Interviewer: The target is an S1 motif domain-containing protein from Actinomycetes: MSWTEFENTHTVGDIIEGVVAGTVPFGSWVEYLGVTGLVYQRQLPVGTTVSVRITNIDQDRQRFSLQEL

The starting antibody Fv, numbered sequentially along each chain, is: VH: EVQLVESGGGLVQPGGSLRLSCAASGFTIRDYIIHWVRQAPGQGLEWVAYITPFNGGASYADSVKGRFTISADTSKNTAYLQMNSLRAEDTAVYYCARTDPGSISFSFQPVLDYWGQGTLVTVSS VL: DIQMTQSPSSLSASVGDRVTITCRASQSISNDLAWYQQKPGKAPKLLIYSTSTLQSGVPSRFSGSRSGTDFTLTISSLQPEDFATYYCQQTGFPTGEITFGQGTKVEIK

Designer: All structures and binding outcomes here are computer predictions, not measurements.

Interviewer: Is VH Phe108His + Gln109Ala tolerated without loss of affinity?

Designer: Yes, predicted affinity is about unchanged. VH Phe108 rests against target Leu38, Arg63, Phe64 and Ser65, while VH Gln109 grazes target Arg61. The variant has no reliable pose to explain this tolerance. The starting design remains the template, our best so far.

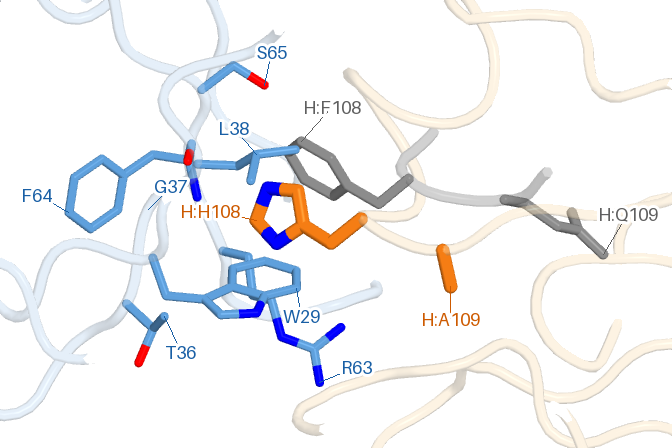
VH Phe108His + Gln109Ala near target Leu38 and Arg63, with old side chains gray, new ones orange and target residues blue. Dashes in these pictures mark polar contacts in a single prediction; some don't hold up in repeat predictions, and the text doesn't count them.

Interviewer: If the template acquires VH Ile33Asn + Ala58Ser, which way does binding move?

Designer: Probably nowhere; the prediction stays flat. VH Ile33 leans on target Phe26, and VH Ala58 skims target Pro25. Where their polar replacements sit is uncertain, and neither is kept.

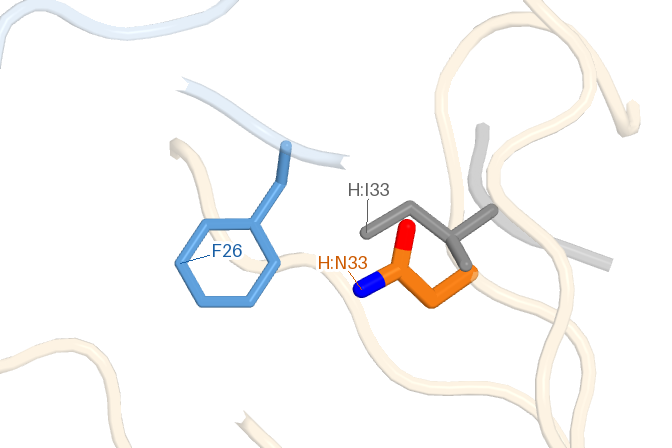
VH Ile33Asn beside target Phe26.

Interviewer: What would you expect from VH Tyr50Lys + VL Ser50Val?

Designer: Expect weaker binding. VH Tyr50 covers target Pro25 and Phe26, and VL Ser50 hydrogen-bonds to target Arg61. Losing either the ring or the serine hydroxyl could hurt, though the new pose is unclear.

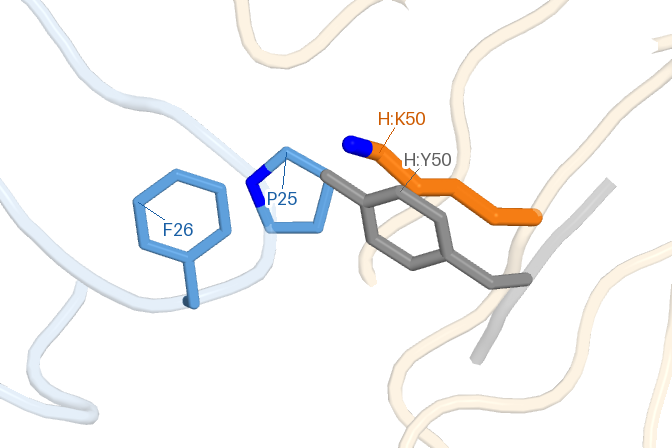
VH Tyr50Lys beside target Pro25 and Phe26.

Interviewer: Is VH Phe108Gln + VL Asn31Leu tolerated?

Designer: Yes, and predicted affinity even improves, making this the template. Where phenylalanine offers only packing, VH Gln108 lies against target Trp29, Leu38 and Arg63 and hydrogen-bonds to Arg63, Ser65 and the Phe64 backbone. An amide seems to suit this partly polar surface. VL Leu31 turns a glancing contact with target Asp60 and Arg61 into a close one, its backbone bonding to Arg61. Either change could be responsible.

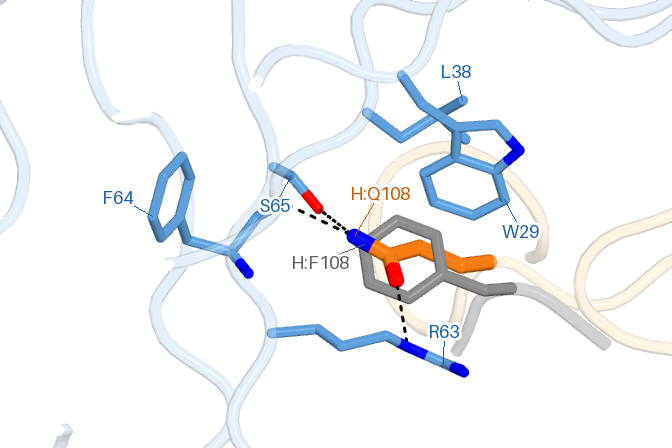
VH Phe108Gln among target Trp29, Leu38, Arg63, Phe64 and Ser65.

Interviewer: Which direction would binding take with VH Ala58Leu + Ser59Tyr?

Designer: It is predicted to stay level, so the template stands. VH Tyr59 makes fuller contact with target Pro25 than serine does, while VH 58 remains peripheral. Elsewhere, VH Asp31 loses a hydrogen bond to target Gln41, perhaps offsetting the gain.

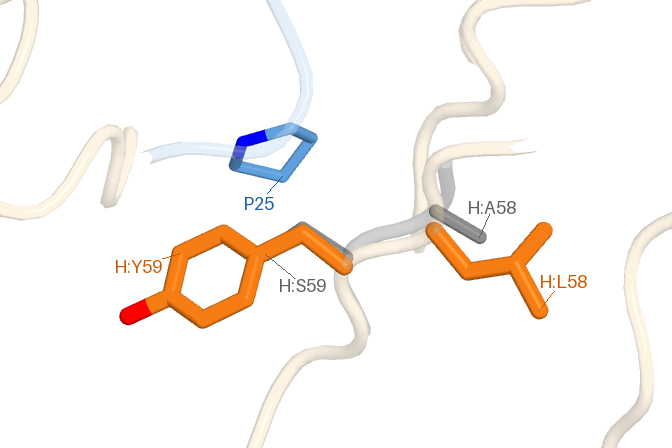
VH Ala58Leu + Ser59Tyr beside target Pro25.

Interviewer: What should we expect from VH Ser105Met + Gln109Glu?

Designer: Expect stronger binding, probably, and both enter the template. VH Met105 keeps the backbone hydrogen bond to target Ser65 and adds a flexible, nonpolar side chain against target Tyr40. VH Glu109 forms a salt bridge with target Arg61, which glutamine scarcely reaches. Both plausibly help, but this step cannot separate them.

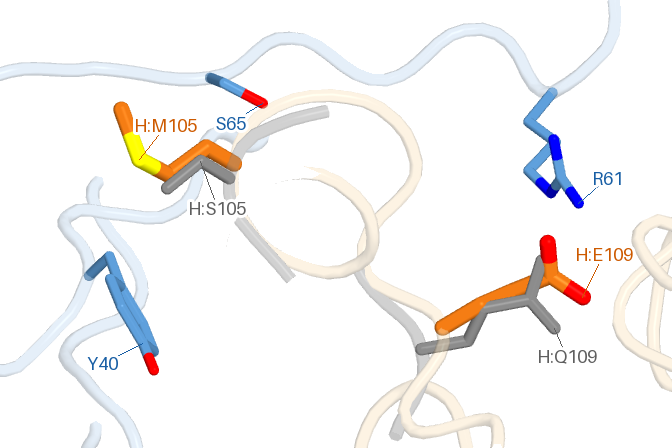
VH Ser105Met + Gln109Glu with target Tyr40, Arg61 and Ser65.

Interviewer: Does affinity survive VH Phe106Ile + VL Thr95His?

Designer: Yes, it is predicted to be much the same, and the template stays. VH 106 stops packing against target Asn56 but retains its backbone hydrogen bond there, suggesting the ring is dispensable. Either residue at VL 95 only brushes target Val24.

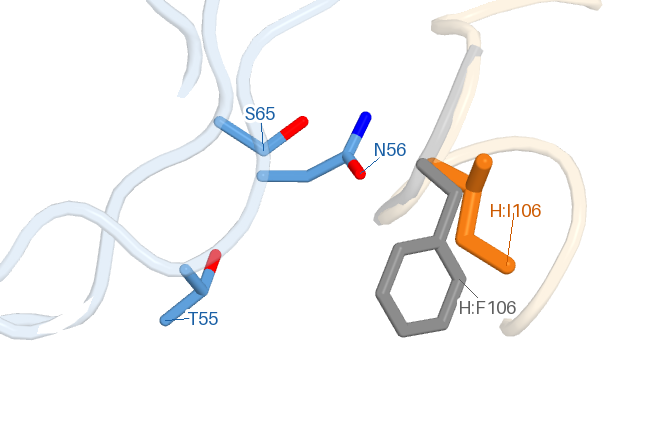
VH Phe106Ile near target Thr55, Asn56 and Ser65.

Interviewer: Suppose the template takes VL Ser50Ile + Phe93Pro. Where does binding go?

Designer: Sharply downward, the prediction says. The changes remove the hydroxyl that bonds to target Arg61 and the ring lying against target Trp29 and Arg63. Proline might also distort the loop, but no dependable pose emerges.

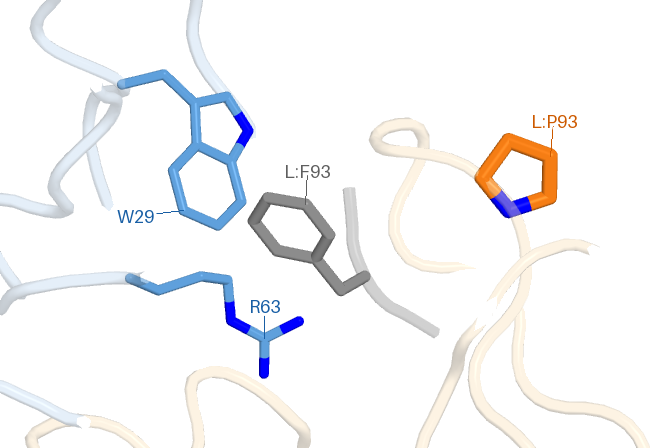
VL Phe93Pro laid onto the template's pose, near target Trp29 and Arg63.

Interviewer: And what would you expect from VL Ser50Ile + Phe93Trp?

Designer: Expect weaker binding than the template's. VL Trp93 preserves the contacts with target Trp29 and Arg63, while VL Ile50 touches target Arg61 without the hydrogen bond. VH Asp31 and Asn55 also lose hydrogen bonds. Only VL 93 differs from the previous step, so tryptophan appears to serve better than proline.

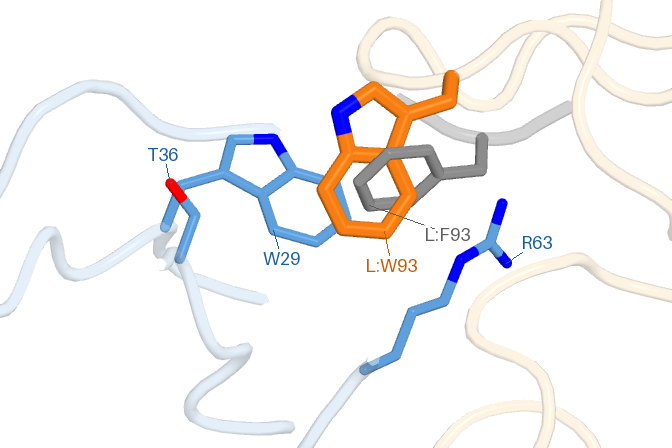
VL Phe93Trp near target Trp29, Thr36 and Arg63.

Interviewer: Is VH Asp31Phe + Met105Tyr tolerated?

Designer: No, much of the predicted affinity is lost. In the template, VH Asp31 hydrogen-bonds to target Tyr40 and Gln41, and VH Met105 rests on that same tyrosine. Two new rings might crowd the area, though the variant cannot be placed reliably.

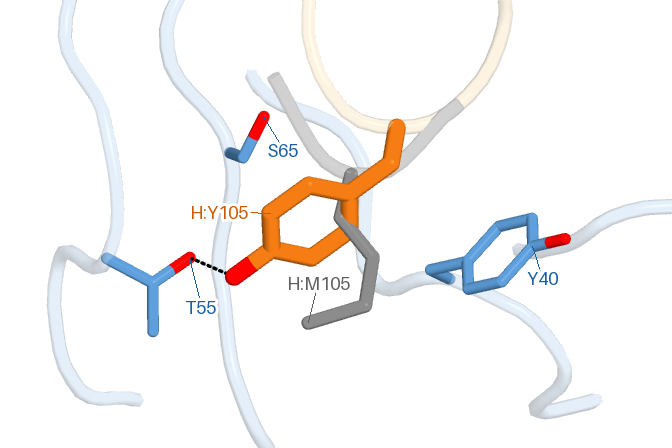
VH Met105Tyr near target Tyr40, Thr55 and Ser65.

Interviewer: With VH Gly102Asp + Pro110His, which way would binding move?

Designer: Strongly upward in the prediction, and this becomes the template. VH His110 settles against target Phe26, whereas proline has no steady contact in the preceding template. VH 102 makes no lasting contact before or after. The new ring contact is a plausible cause, but either change could also act through the shape of CDR-H3.

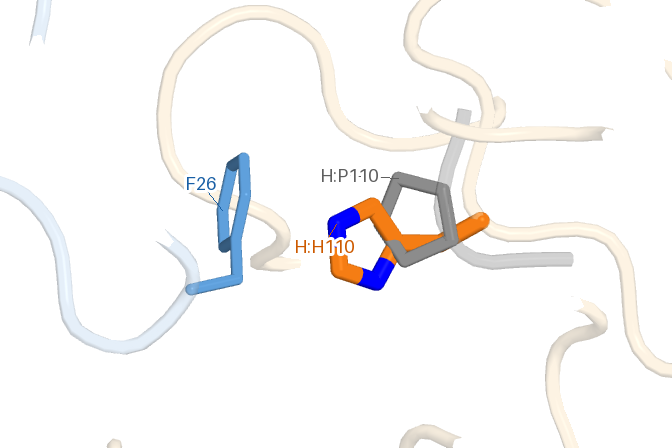
VH Pro110His beside target Phe26.

Interviewer: What do you expect of VH Ile33Gln + VL Ser50Ile?

Designer: Expect far weaker binding. VH Gln33 largely gives up isoleucine's hold on target Phe26, and VL Ile50 again forfeits the hydrogen bond to target Arg61. Since asparagine at VH 33 is tolerated in an earlier pair, polarity there is not a sufficient explanation.

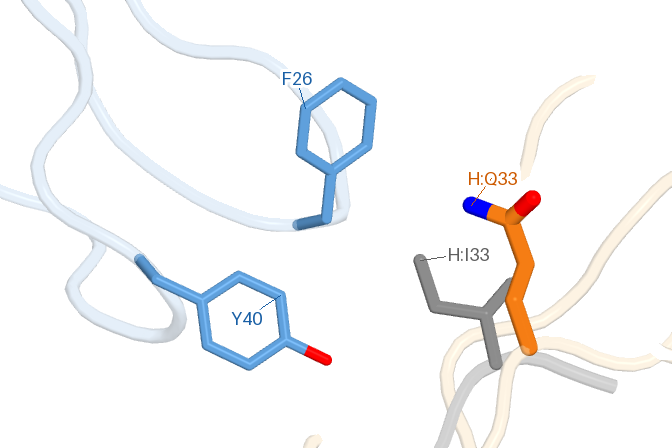
VH Ile33Gln near target Phe26 and Tyr40.

Interviewer: Can the template accept VH Phe106Leu + Ser107Asp without losing affinity?

Designer: No, predicted affinity falls. VH Leu106 keeps the contacts with target Asn56. VH Asp107 replaces serine's packing against target Arg61 with a salt bridge, but also approaches target Asp58. Repulsion between the acids may outweigh the bridge.

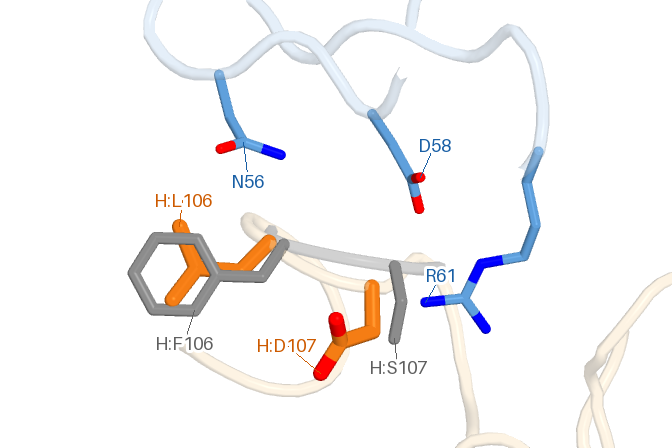
VH Phe106Leu + Ser107Asp with target Asn56, Asp58 and Arg61.

Interviewer: Where would VH Ala58Thr + Pro101Ile send binding?

Designer: A long way down, as modelled. VH 58 still skims target Pro25, and VH 101 still meets target Tyr40, although VH Asp31 loses its backbone bond to that tyrosine. The contacts hardly explain so large a drop; proline's rigidity may support the loop.

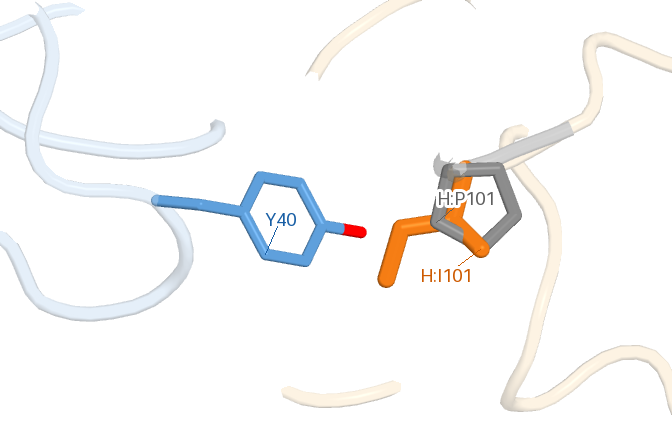
VH Pro101Ile beside target Tyr40.

Interviewer: What is your expectation for VH Met105Tyr + Ser107Asp?

Designer: Expect much weaker binding. VH Tyr105 retains methionine's contacts and adds a hydrogen bond to target Thr55, but VH Asp107 again sits near target Asp58. VL Phe93 and Pro94 also lose contact with target Arg63 and Trp29, respectively, so the local gains may come at the wider interface's expense.

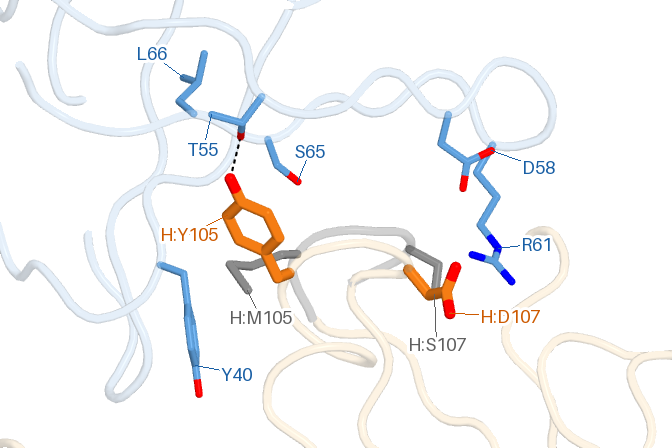
VH Met105Tyr + Ser107Asp with target Tyr40, Thr55, Asp58 and Arg61.

Interviewer: Is VH Thr52Tyr + Met105Val tolerated?

Designer: No, computed affinity drops steeply. VH Thr52 contacts just target Phe26, while tyrosine also reaches Pro25 and hydrogen-bonds to Tyr40 and Gln41. VH Val105 keeps methionine's partners. These contacts don't account for the loss, though the bulky ring or the branched valine might strain a loop.

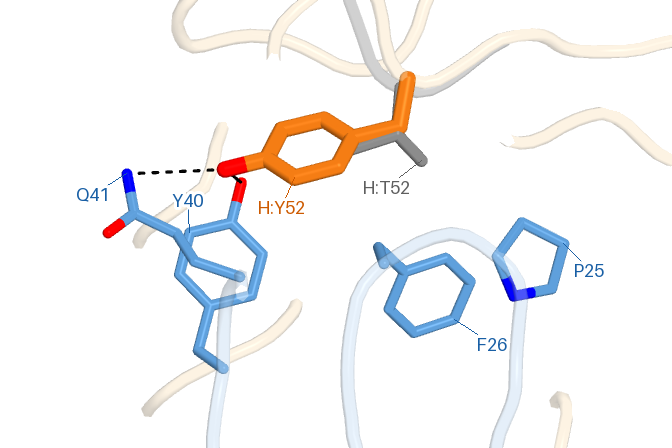
VH Thr52Tyr among target Pro25, Phe26, Tyr40 and Gln41.

Interviewer: If the template acquires VH Tyr32Phe + Glu109Lys, how does binding respond?

Designer: It is predicted to fall heavily. VH Tyr32 only grazes target Tyr40, whereas VH Glu109 pairs with target Arg61. Putting a positive charge by that arginine is the likelier culprit, but there is no trustworthy pose to check.

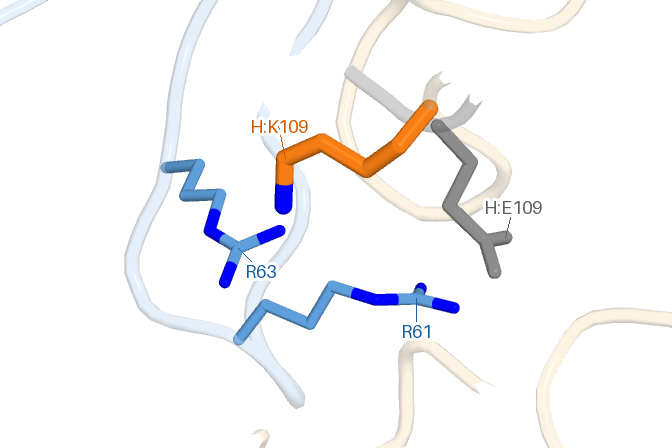
VH Glu109Lys laid onto the template's pose, near target Arg61 and Arg63.

Interviewer: What would you expect from VH Gln108Asp + VL Leu31Thr?

Designer: Expect far weaker binding, with an uncertain pose. Aspartate is shorter than glutamine, lacks its hydrogen-bond donor, and could put a charge against target Trp29 and Leu38. VL Thr31 may also lose leucine's contact with target Asp60.

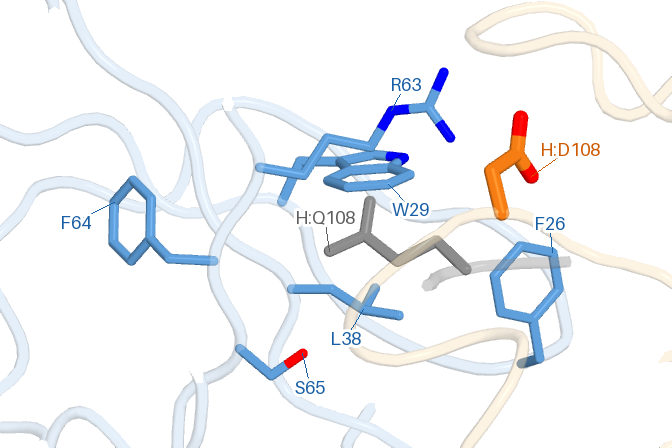
VH Gln108Asp laid onto the template's pose, near target Trp29, Leu38, Arg63 and Phe64.

Interviewer: Which design comes out best overall?

Designer: The template carrying VH Gly102Asp + Ser105Met + Phe108Gln + Gln109Glu + Pro110His and VL Asn31Leu. It has a confidently modelled interface and is predicted to bind far better than the start: VH: EVQLVESGGGLVQPGGSLRLSCAASGFTIRDYIIHWVRQAPGQGLEWVAYITPFNGGASYADSVKGRFTISADTSKNTAYLQMNSLRAEDTAVYYCARTDPDSIMFSQEHVLDYWGQGTLVTVSS VL: DIQMTQSPSSLSASVGDRVTITCRASQSISLDLAWYQQKPGKAPKLLIYSTSTLQSGVPSRFSGSRSGTDFTLTISSLQPEDFATYYCQQTGFPTGEITFGQGTKVEIK

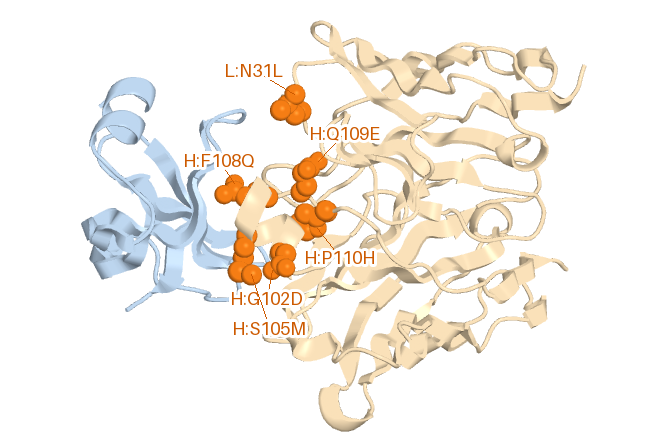
The final complex, with the target pale blue, the binder pale orange and side chains that differ from the start as orange spheres.

Interviewer: So what does this target want from a binder?

Designer: The predictions favor rings and nonpolar surfaces around target Pro25, Phe26 and Tyr40, supplied by VH Ile33, Tyr50, Pro101, Ile104, Met105 and His110. By target Trp29 and Arg63, they favor an aromatic at VL 93 and a neutral amide at VH 108. Target Arg61 suits the acids VH Glu109 and VL Asp32 and the hydroxyl of VL Ser50, with VL Leu31 alongside. The backbone of VH 105 to 107 bonds to target Ser65, Asn56 and Arg63.

Because the changes come in pairs, individual warnings are inferences. Still, the predictions disfavor aspartate at VH 107 or 108, lysine at VH 50 or 109, tyrosine at VH 52 or 105, isoleucine at VH 101, proline at VL 93, and branched nonpolar residues at VL 50. An extra contact seems worthwhile only when it suits the neighboring charges and the shape of the loop.